Nanobody mutations against a Saprospira response regulator

The target is a Saprospira response regulator containing a CheY-like receiver domain and an HTH DNA-binding domain; the sequence shown may cover only one domain.

Target sequence: MQLLILGENKLVSETLVELLAEQSSLALAYLALPACASCWLNEQKEELRQTHIFIINTDNAYEKGVECLKTLRGAYPEAPIFVVDQHESPSLIALCAAAGANAYFSLSGSLNKLEQAISSCLINGQ

Starting nanobody, numbered sequentially: DVQLVESGGGLVQPGGSLRLSCAASESNFSEHLMAWYRQGPGEQRELVAVIGRRGTQNYADSVKGRFTISRDNAKNMVYLLMSNLRPEDTAVYYCNRFHGGPWGQGTQVTVSS

A model of the two together, with the target as the first chain:
Amino acid sequence: MQLLILGENKLVSETLVELLAEQSSLALAYLALPACASCWLNEQKEELRQTHIFIINTDNAYEKGVECLKTLRGAYPEAPIFVVDQHESPSLIALCAAAGANAYFSLSGSLNKLEQAISSCLINGQ
Amino acid sequence: DVQLVESGGGLVQPGGSLRLSCAASESNFSEHLMAWYRQGPGEQRELVAVIGRRGTQNYADSVKGRFTISRDNAKNMVYLLMSNLRPEDTAVYYCNRFHGGPWGQGTQVTVSS
């Protein structure tokens, strides 16, 4: 099982890597959000060959994050894709759900739920 | 309930230094990633620095090289040493766990000539 974190906010994204690396034998990677998600997807063969879980950090990158989400969902209809942001935004939550995110988590109040959701994917093979 | 008490803020000139302290009352303090946040005038609260359970430090680009986060797990304390302060560092500073929770009152830092 491999987990890929995509985000513009390096502090949040790198901290997520540290937090999640302590949970299990997950292989973790962090990359910046691409300017062109479809172009990036075609070029990222090695990182994506074994990726099973995606986390998109929308901090400082609302539009790029949602575009990446749509592109990934189009390419991977069944993949777990989660969104993380420092803040809660009802409009962003709704937009991410419509674009195909499995869940949205705010760092201010729901991060333990992200850890639980990842654990469920590992156990259930979802 | 977790209580967080921030202190050490004040008025300082550009280029000056301050050391912020955060006292946490949580019994499992050492098990959390701890962070400093700040909220400038008219802005949302933003993450500034994080310290991991084993002392790994991460910083926002705007403060890297000028701020140092540290922790003392025996005393349930987190610190932020701020140096070479700039007017844009003016904010209320808060500590909390990385994933947040109940907030303290914060401590005001004002950088002005």
């Amino acid at each position: 099982m491999q987990l890929l974190i995509l985000g513009e906010n390096k502090l949040v994204s790198e901290t997520l890597v540290e937090l999640l690396a302590e949970q299990s034998s997950l292989a973790l990677a962090y990359l910046a959000l691409p300017a062109c998600a479809s172009c990036w997807l075609n070029e990222q063969k090695e990182e994506l060959r074994q990726t099973h879980i995606f986390i998109i950090n929308t901090d400082n990158a609302y539009e790029k994050g949602v575009e990446c989400l749509k592109t990934l969902r189009g390419a991977y209809p069944e993949a777990p894709i989660f969104v993380v942001d420092q803040h809660e935004s009802p409009s962003l939550i709704a937009l991410c759900a419509a674009a195909g995110a499995n869940a949205y988590f705010s760092l201010s109040g729901s991060l333990n739920k992200l850890e639980q959701a990842i654990s469920s994917c590992l156990i259930n093979g979802q | 309930d977790v209580q967080l008490v921030e202190s050490g803020g004040g008025l300082v000139q550009p280029g000056g230094s301050l050391r912020l302290s955060c006292a946490a009352s949580e019994s499992n303090f050492s098990e959390h990633l701890m962070a400093w946040y700040r909220q400038g005038p008219g802005e949302q609260r933003e993450l500034v620095a994080v310290i991991g359970r084993r002392g790994t430090q991460n910083y926002a680009d705007s403060v890297k090289g000028r701020f140092t986060i540290s922790r003392d797990n025996a005393k349930n304390m987190v610190y932020l040493l701020m140096s070479n302060l700039r007017p844009e560092d003016t904010a209320v500073y808060y500590c909390n766990r990385f994933h947040g929770g109940p907030w303290g009152q914060g401590t005001q830092v004002t950088v002005s000539s």

All structures and outcomes here are computed predictions that have not been checked by experiment.

The first step is G52L+G101E, and the variant's engagement with the target likely intensifies. In CDR2, G52 only grazes the target's E18, whereas leucine rests against it. CDR3 position 101 has no lasting contact before or after. The pose shifts: the binder's framework lets go of target Q86 and H87, binder R53 and D61 gain salt bridges to target E115 and K10, and binder F98 reaches target V12. Added bulk at 52 may favor this seating, but neither mutation is tested alone. The pair becomes the working design.

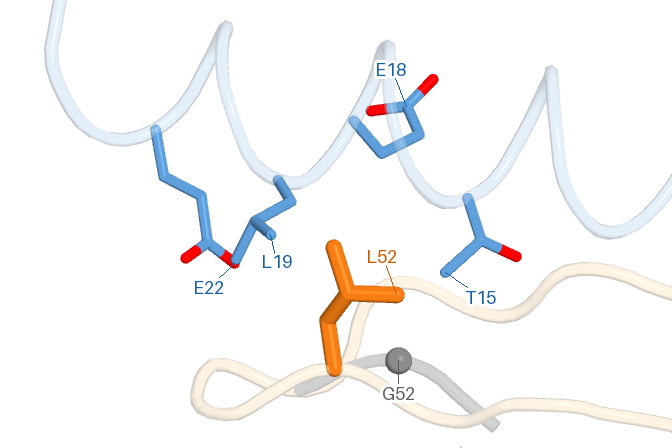
G52L near target T15, E18, L19 and E22, with the old side chain gray, the new one orange and target residues blue. These views use one predicted model apiece and draw its polar contacts as dashes; the description keeps to bonds found in a majority of the models.

Y59R appears to have no real effect on predicted binding. Tyrosine and arginine at this CDR2 position both merely brush target L11 and E14, which suggests a peripheral site. Binder D61 settles against target K10 and binder K64 pairs with target E14, without net benefit. The working design keeps Y59.

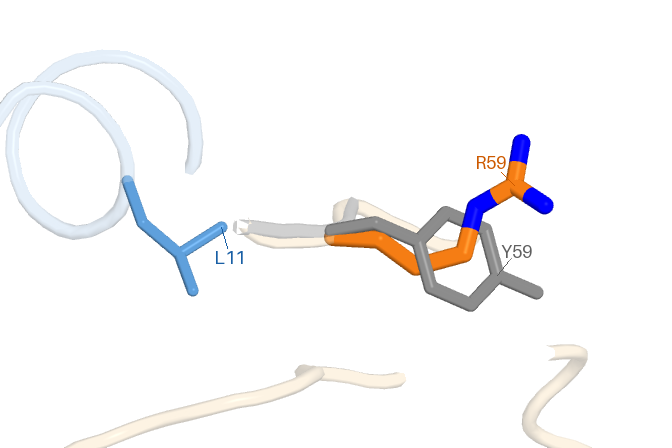
Y59R near target L11.

In the V50I+R54K variant, the binder's predicted hold on the target is much weaker. In the working design, CDR2 residue V50 sits against target L11 and T15, while R54 only skims target E22. The variant cannot be placed reliably, so there are no new contacts to read. Isoleucine may crowd the target helix, though the lysine could also be responsible. Both are dropped.

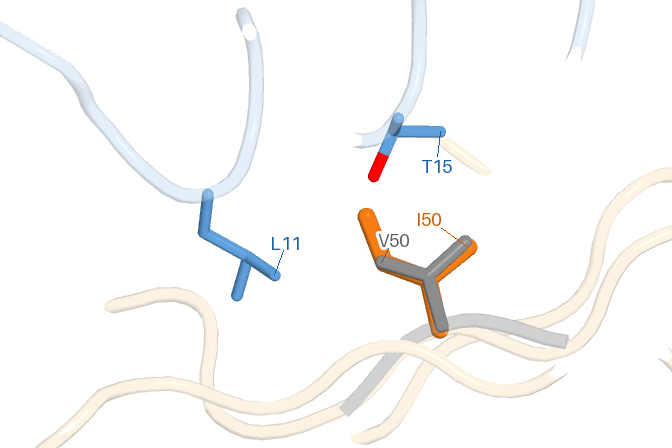
V50I near target L11 and T15.

The L52I+R53N variant shows sharply reduced binding in the model. Binder L52 normally leans on target E18, and R53 forms salt bridges with target E22 and E115. No dependable pose emerges after the change. Isoleucine branches closer to the backbone and asparagine removes the positive charge, and either could matter. Neither is kept.

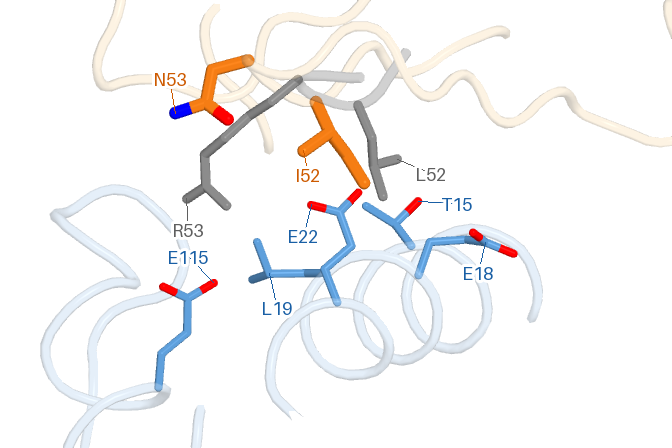
L52I+R53N near target T15, E18, L19, E22 and E115.

Against the working design, L52Y+F98Y is predicted to be much weaker. Besides replacing the leucine beside target E18, it adds a hydroxyl to CDR3 residue F98, which lies against target V12, T15 and L111. That largely nonpolar patch may suit a hydroxyl poorly, but the pose is too uncertain to separate the mutations. The working design stands.

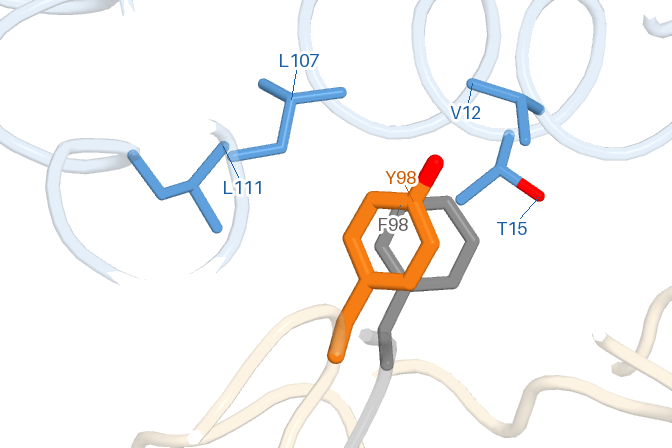
F98Y near target V12, T15, L107 and L111.

With R53H, engagement with the target likely fades. The binder's salt bridges to target E22 and E115 give way to a glancing contact with target L19. Histidine is shorter than arginine and mostly uncharged, so it probably cannot serve these glutamates. R53 stays.

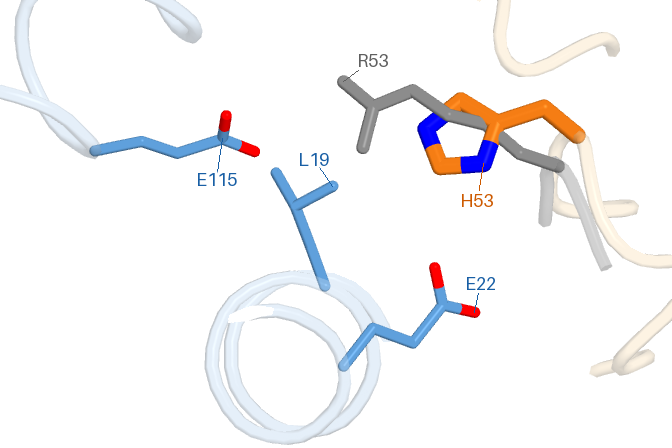
R53H near target L19, E22 and E115.

R53L appears to impair predicted binding severely. Leucine loses the pairing with target E22 and E115 and finds no stable partner. Nearby, binder T56 leaves target E18 and binder N58 hydrogen-bonds to it instead. A nonpolar side chain seems no substitute for charge here, and the mutation is discarded.

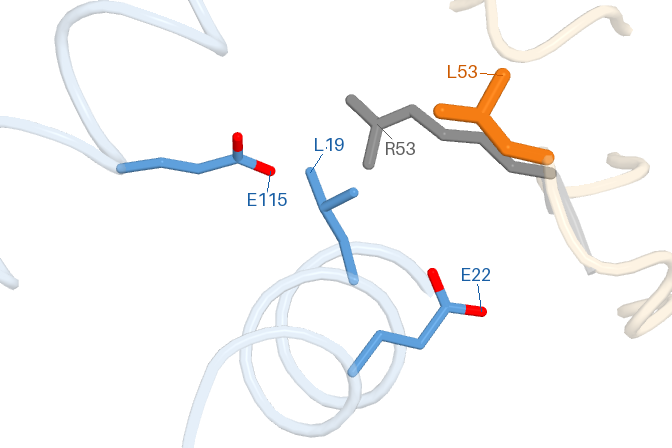
R53L near target L19, E22 and E115.

In the H99V variant, the modelled hold on the target is far weaker. CDR3 residue H99 nestles among target V12, Q86, L107 and S108 and hydrogen-bonds to Q86. Valine keeps none of this, perhaps because it is too short to fill the site. Binder N58 again replaces T56 at target E18. The working design retains H99.

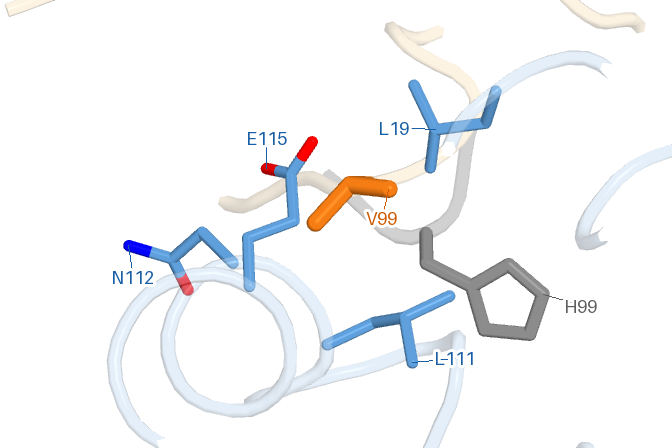
H99V with the old binder laid onto the new pose, near target L19, L111, N112 and E115.

The Y59F+H99F variant shows improved binding in the prediction. Binder F59 remains at the fringe of target L11 and E14. F99 gives up the hydrogen bond to target Q86 but still fits against V12, Q86, L107 and S108, where a nonpolar ring plausibly suits the valine and leucine. Binder D61 gains contact with target K10, while binder V50 loses target T15. The contacts point toward position 99, although the mutations are not separated. Both enter the working design.

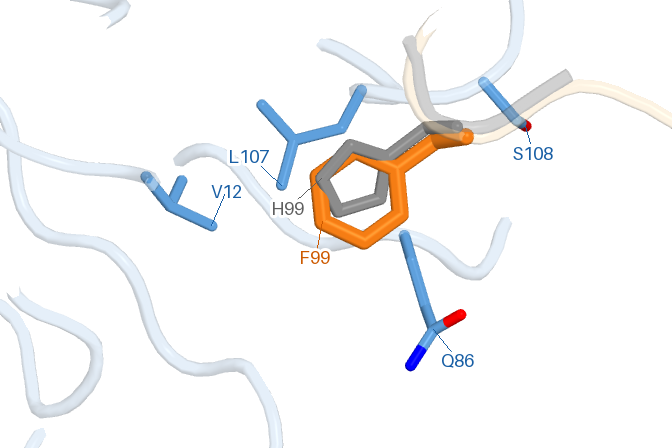
H99F near target V12, Q86, L107 and S108.

Compared with the working design, L33V+F59Y is expected to be weaker. CDR1 residue L33 rests on target L19, but the shorter valine only grazes T15 and L19. The restored tyrosine just brushes target L11, and binder D61 loses its close fit against target K10. Lost reach at 33 is a plausible cause, though the reversion may contribute. Neither carries forward.

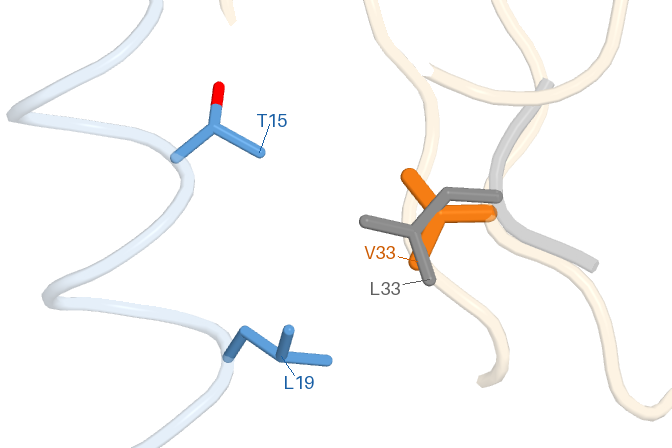
L33V near target T15 and L19.

The R53V+F99L variant's engagement likely fades markedly. Binder R53, whose salt bridge is now with target E115, becomes a valine with no lasting contact. L99 keeps target V12, Q86 and L107 but not S108. Binder V50 regains target T15, and binder D61 eases off target K10. The result resembles the earlier losses of R53, though this step cannot apportion the effect. The pair is dropped.

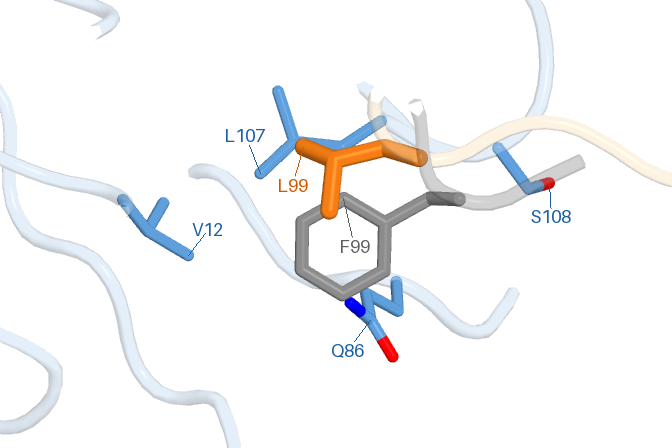
F99L near target V12, Q86, L107 and S108.

R53I+F98L appears to impair binding heavily in the model. It removes the arginine paired with target E115 and the ring lying on target V12, T15 and L111, and no trustworthy pose results. Losing R53 could be enough, so little is learned about leucine at 98. The working design is unchanged.

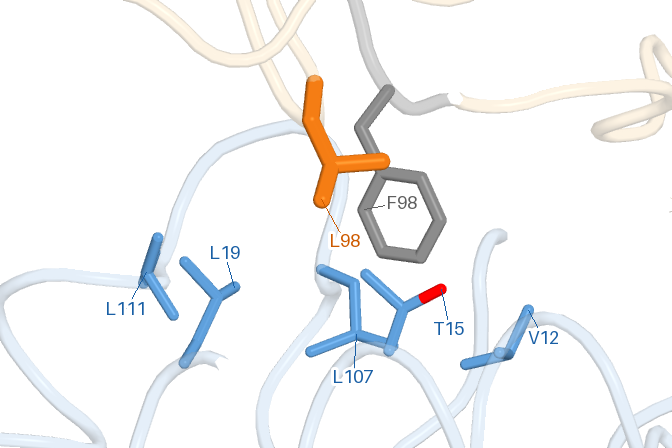
F98L near target V12, T15, L19, L107 and L111.

With R53N alone, the binder's computed hold is much weaker. The salt bridge to target E115 disappears, and asparagine makes only faint contact with target E22. Polarity without arginine's length and charge seems insufficient, so R53 remains.

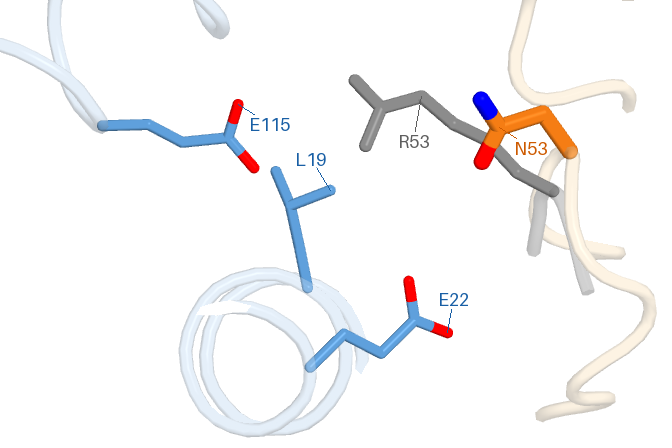
R53N near target L19, E22 and E115.

The F59L variant shows essentially unchanged predicted binding. Leucine skims target L11 and E14 as phenylalanine does, and binder V50 recovers its contact with target T15. An aromatic ring appears unnecessary at this edge position. The working design keeps F59.

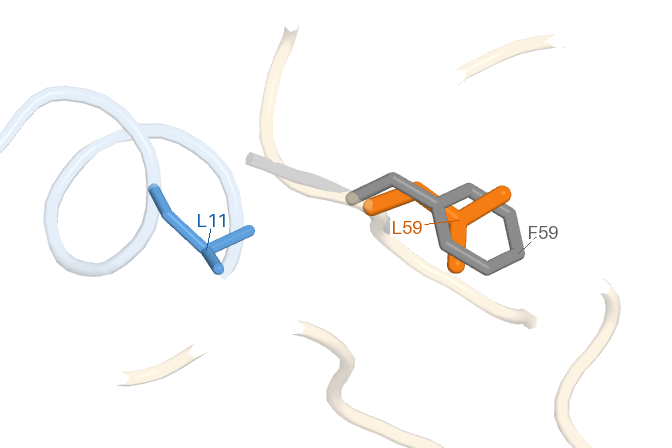
F59L near target L11.

Set against the working design, N58V is predicted to be stronger. In CDR2, N58 hydrogen-bonds to target T15. Valine trades that bond for a snug fit against L11, E14, T15 and E18 along the target helix, and binder V50 meets T15 again. Covering the leucine and the carbon portions of the polar side chains is probably worth more than the hydrogen bond. N58V joins the working design.

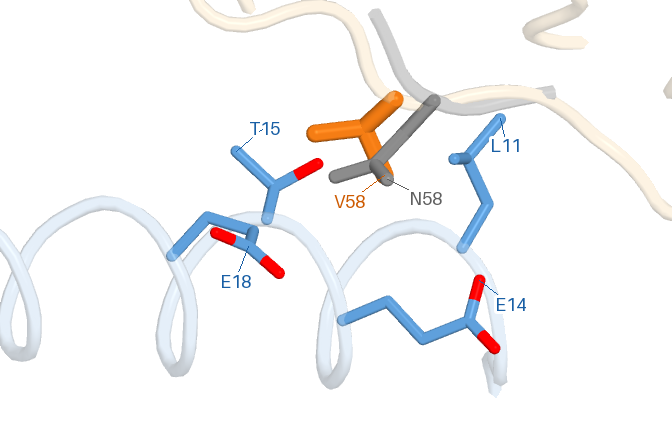
N58V near target L11, E14, T15 and E18.

For V58T+F99W, engagement with the target likely fades. Binder T58 hydrogen-bonds to target T15 and stays against E14 and E18, but loses L11. The bulkier W99 retains target Q86, L107 and S108, but loses V12. Each mutation gives up a hydrophobic partner, so either could explain the decline. Neither is kept.

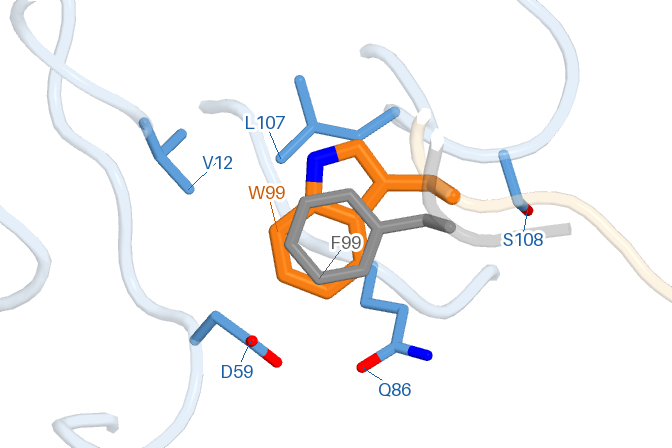
F99W near target V12, D59, Q86, L107 and S108.

E31I+F99L appears to leave predicted binding about the same. CDR1 position 31 has no persistent target contact with either residue. L99 holds target V12, Q86 and L107, loses S108 and adds a backbone hydrogen bond to Q86, while binder L33 takes over target L111 from F98. Leucine thus seems tolerated at 99, suggesting that R53V drove the loss when paired with it. The working design stays as it is.

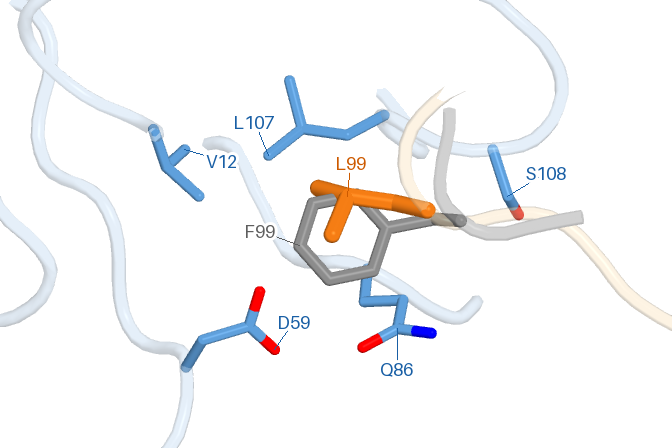
F99L near target V12, D59, Q86, L107 and S108.

In the V50A variant, the predicted hold is weaker. Binder V50 presses against target T15, which alanine scarcely reaches. The smaller side chain probably leaves a gap against the helix, and V50 is retained.

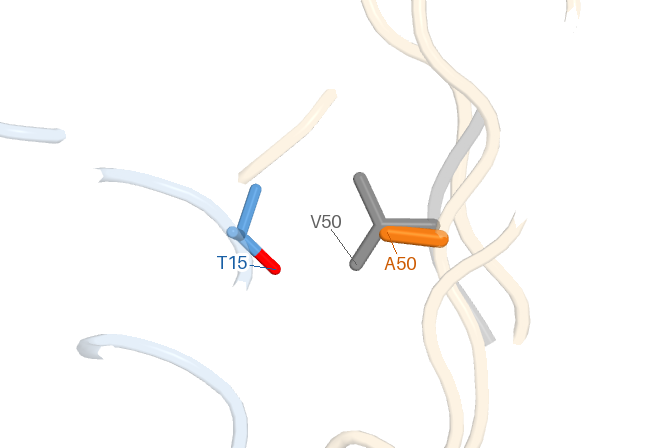
V50A near target T15.

The F99D variant shows reduced binding in the model. Aspartate hydrogen-bonds to target Q86 and still contacts Q86 and L107, but loses V12 and S108 and brings a negative charge close to the target's D59. Binder F98 also loses target L111. Repulsion and poorer nonpolar coverage likely outweigh the hydrogen bond, so F99 stays.

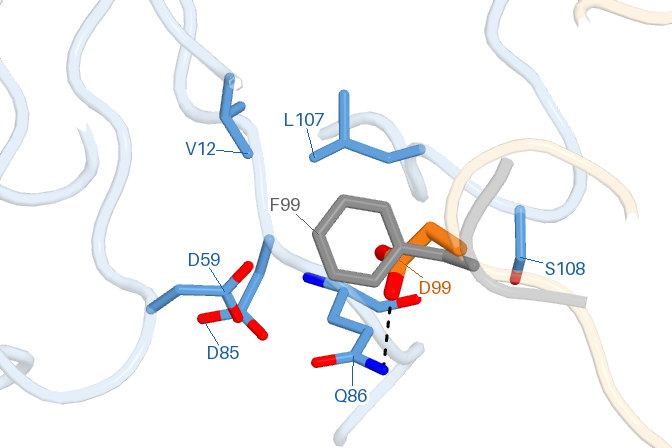
F99D near target V12, D59, D85, Q86, L107 and S108.

The best design overall carries G52L+N58V+Y59F+H99F+G101E. It is predicted to bind far better than the starting nanobody, with a confidently modelled interface.

Final sequence: DVQLVESGGGLVQPGGSLRLSCAASESNFSEHLMAWYRQGPGEQRELVAVILRRGTQVFADSVKGRFTISRDNAKNMVYLLMSNLRPEDTAVYYCNRFFGEPWGQGTQVTVSS

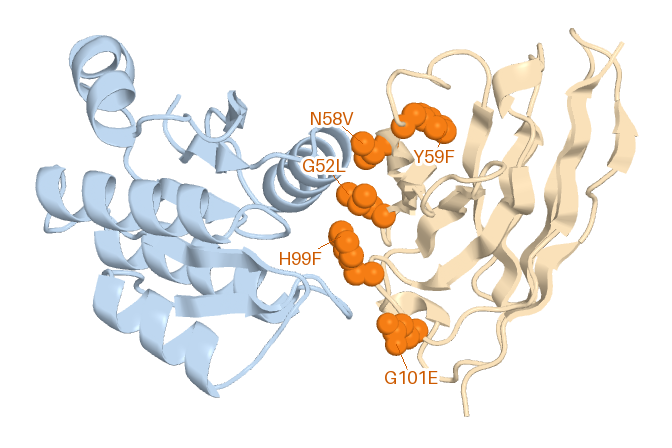
The final complex, with the target pale blue, the binder pale orange and side chains that differ from the start as orange spheres.

The predictions favor nonpolar coverage of the target helix running through L11, T15 and L19, with charged partners around it. Binder V58 and V50 supply compact hydrophobic side chains, L52 lies across target E18, L19 and E22, and L33 and L47 meet target L19 and L11. In CDR3, F98 covers target V12, T15 and L111, while position 99 favors phenylalanine, or apparently leucine, beside target V12, Q86 and L107. Arginine at 53, paired with target E115, is the clearest preference, since every variant lacking it fares worse. Framework D61 and K64 add salt bridges to target K10 and E14, and position 59 seems permissive.

The predictions argue against removing the charge at 53, shrinking 50 to alanine, and placing valine or aspartate at 99. A hydrogen bond at 58 or 99 does not appear to make up for lost nonpolar contact. V50I, R54K, L33V, L52I, L52Y, F98Y, F98L, V58T and F99W occur only in unfavorable pairs, so they warrant caution, but their individual effects are unresolved.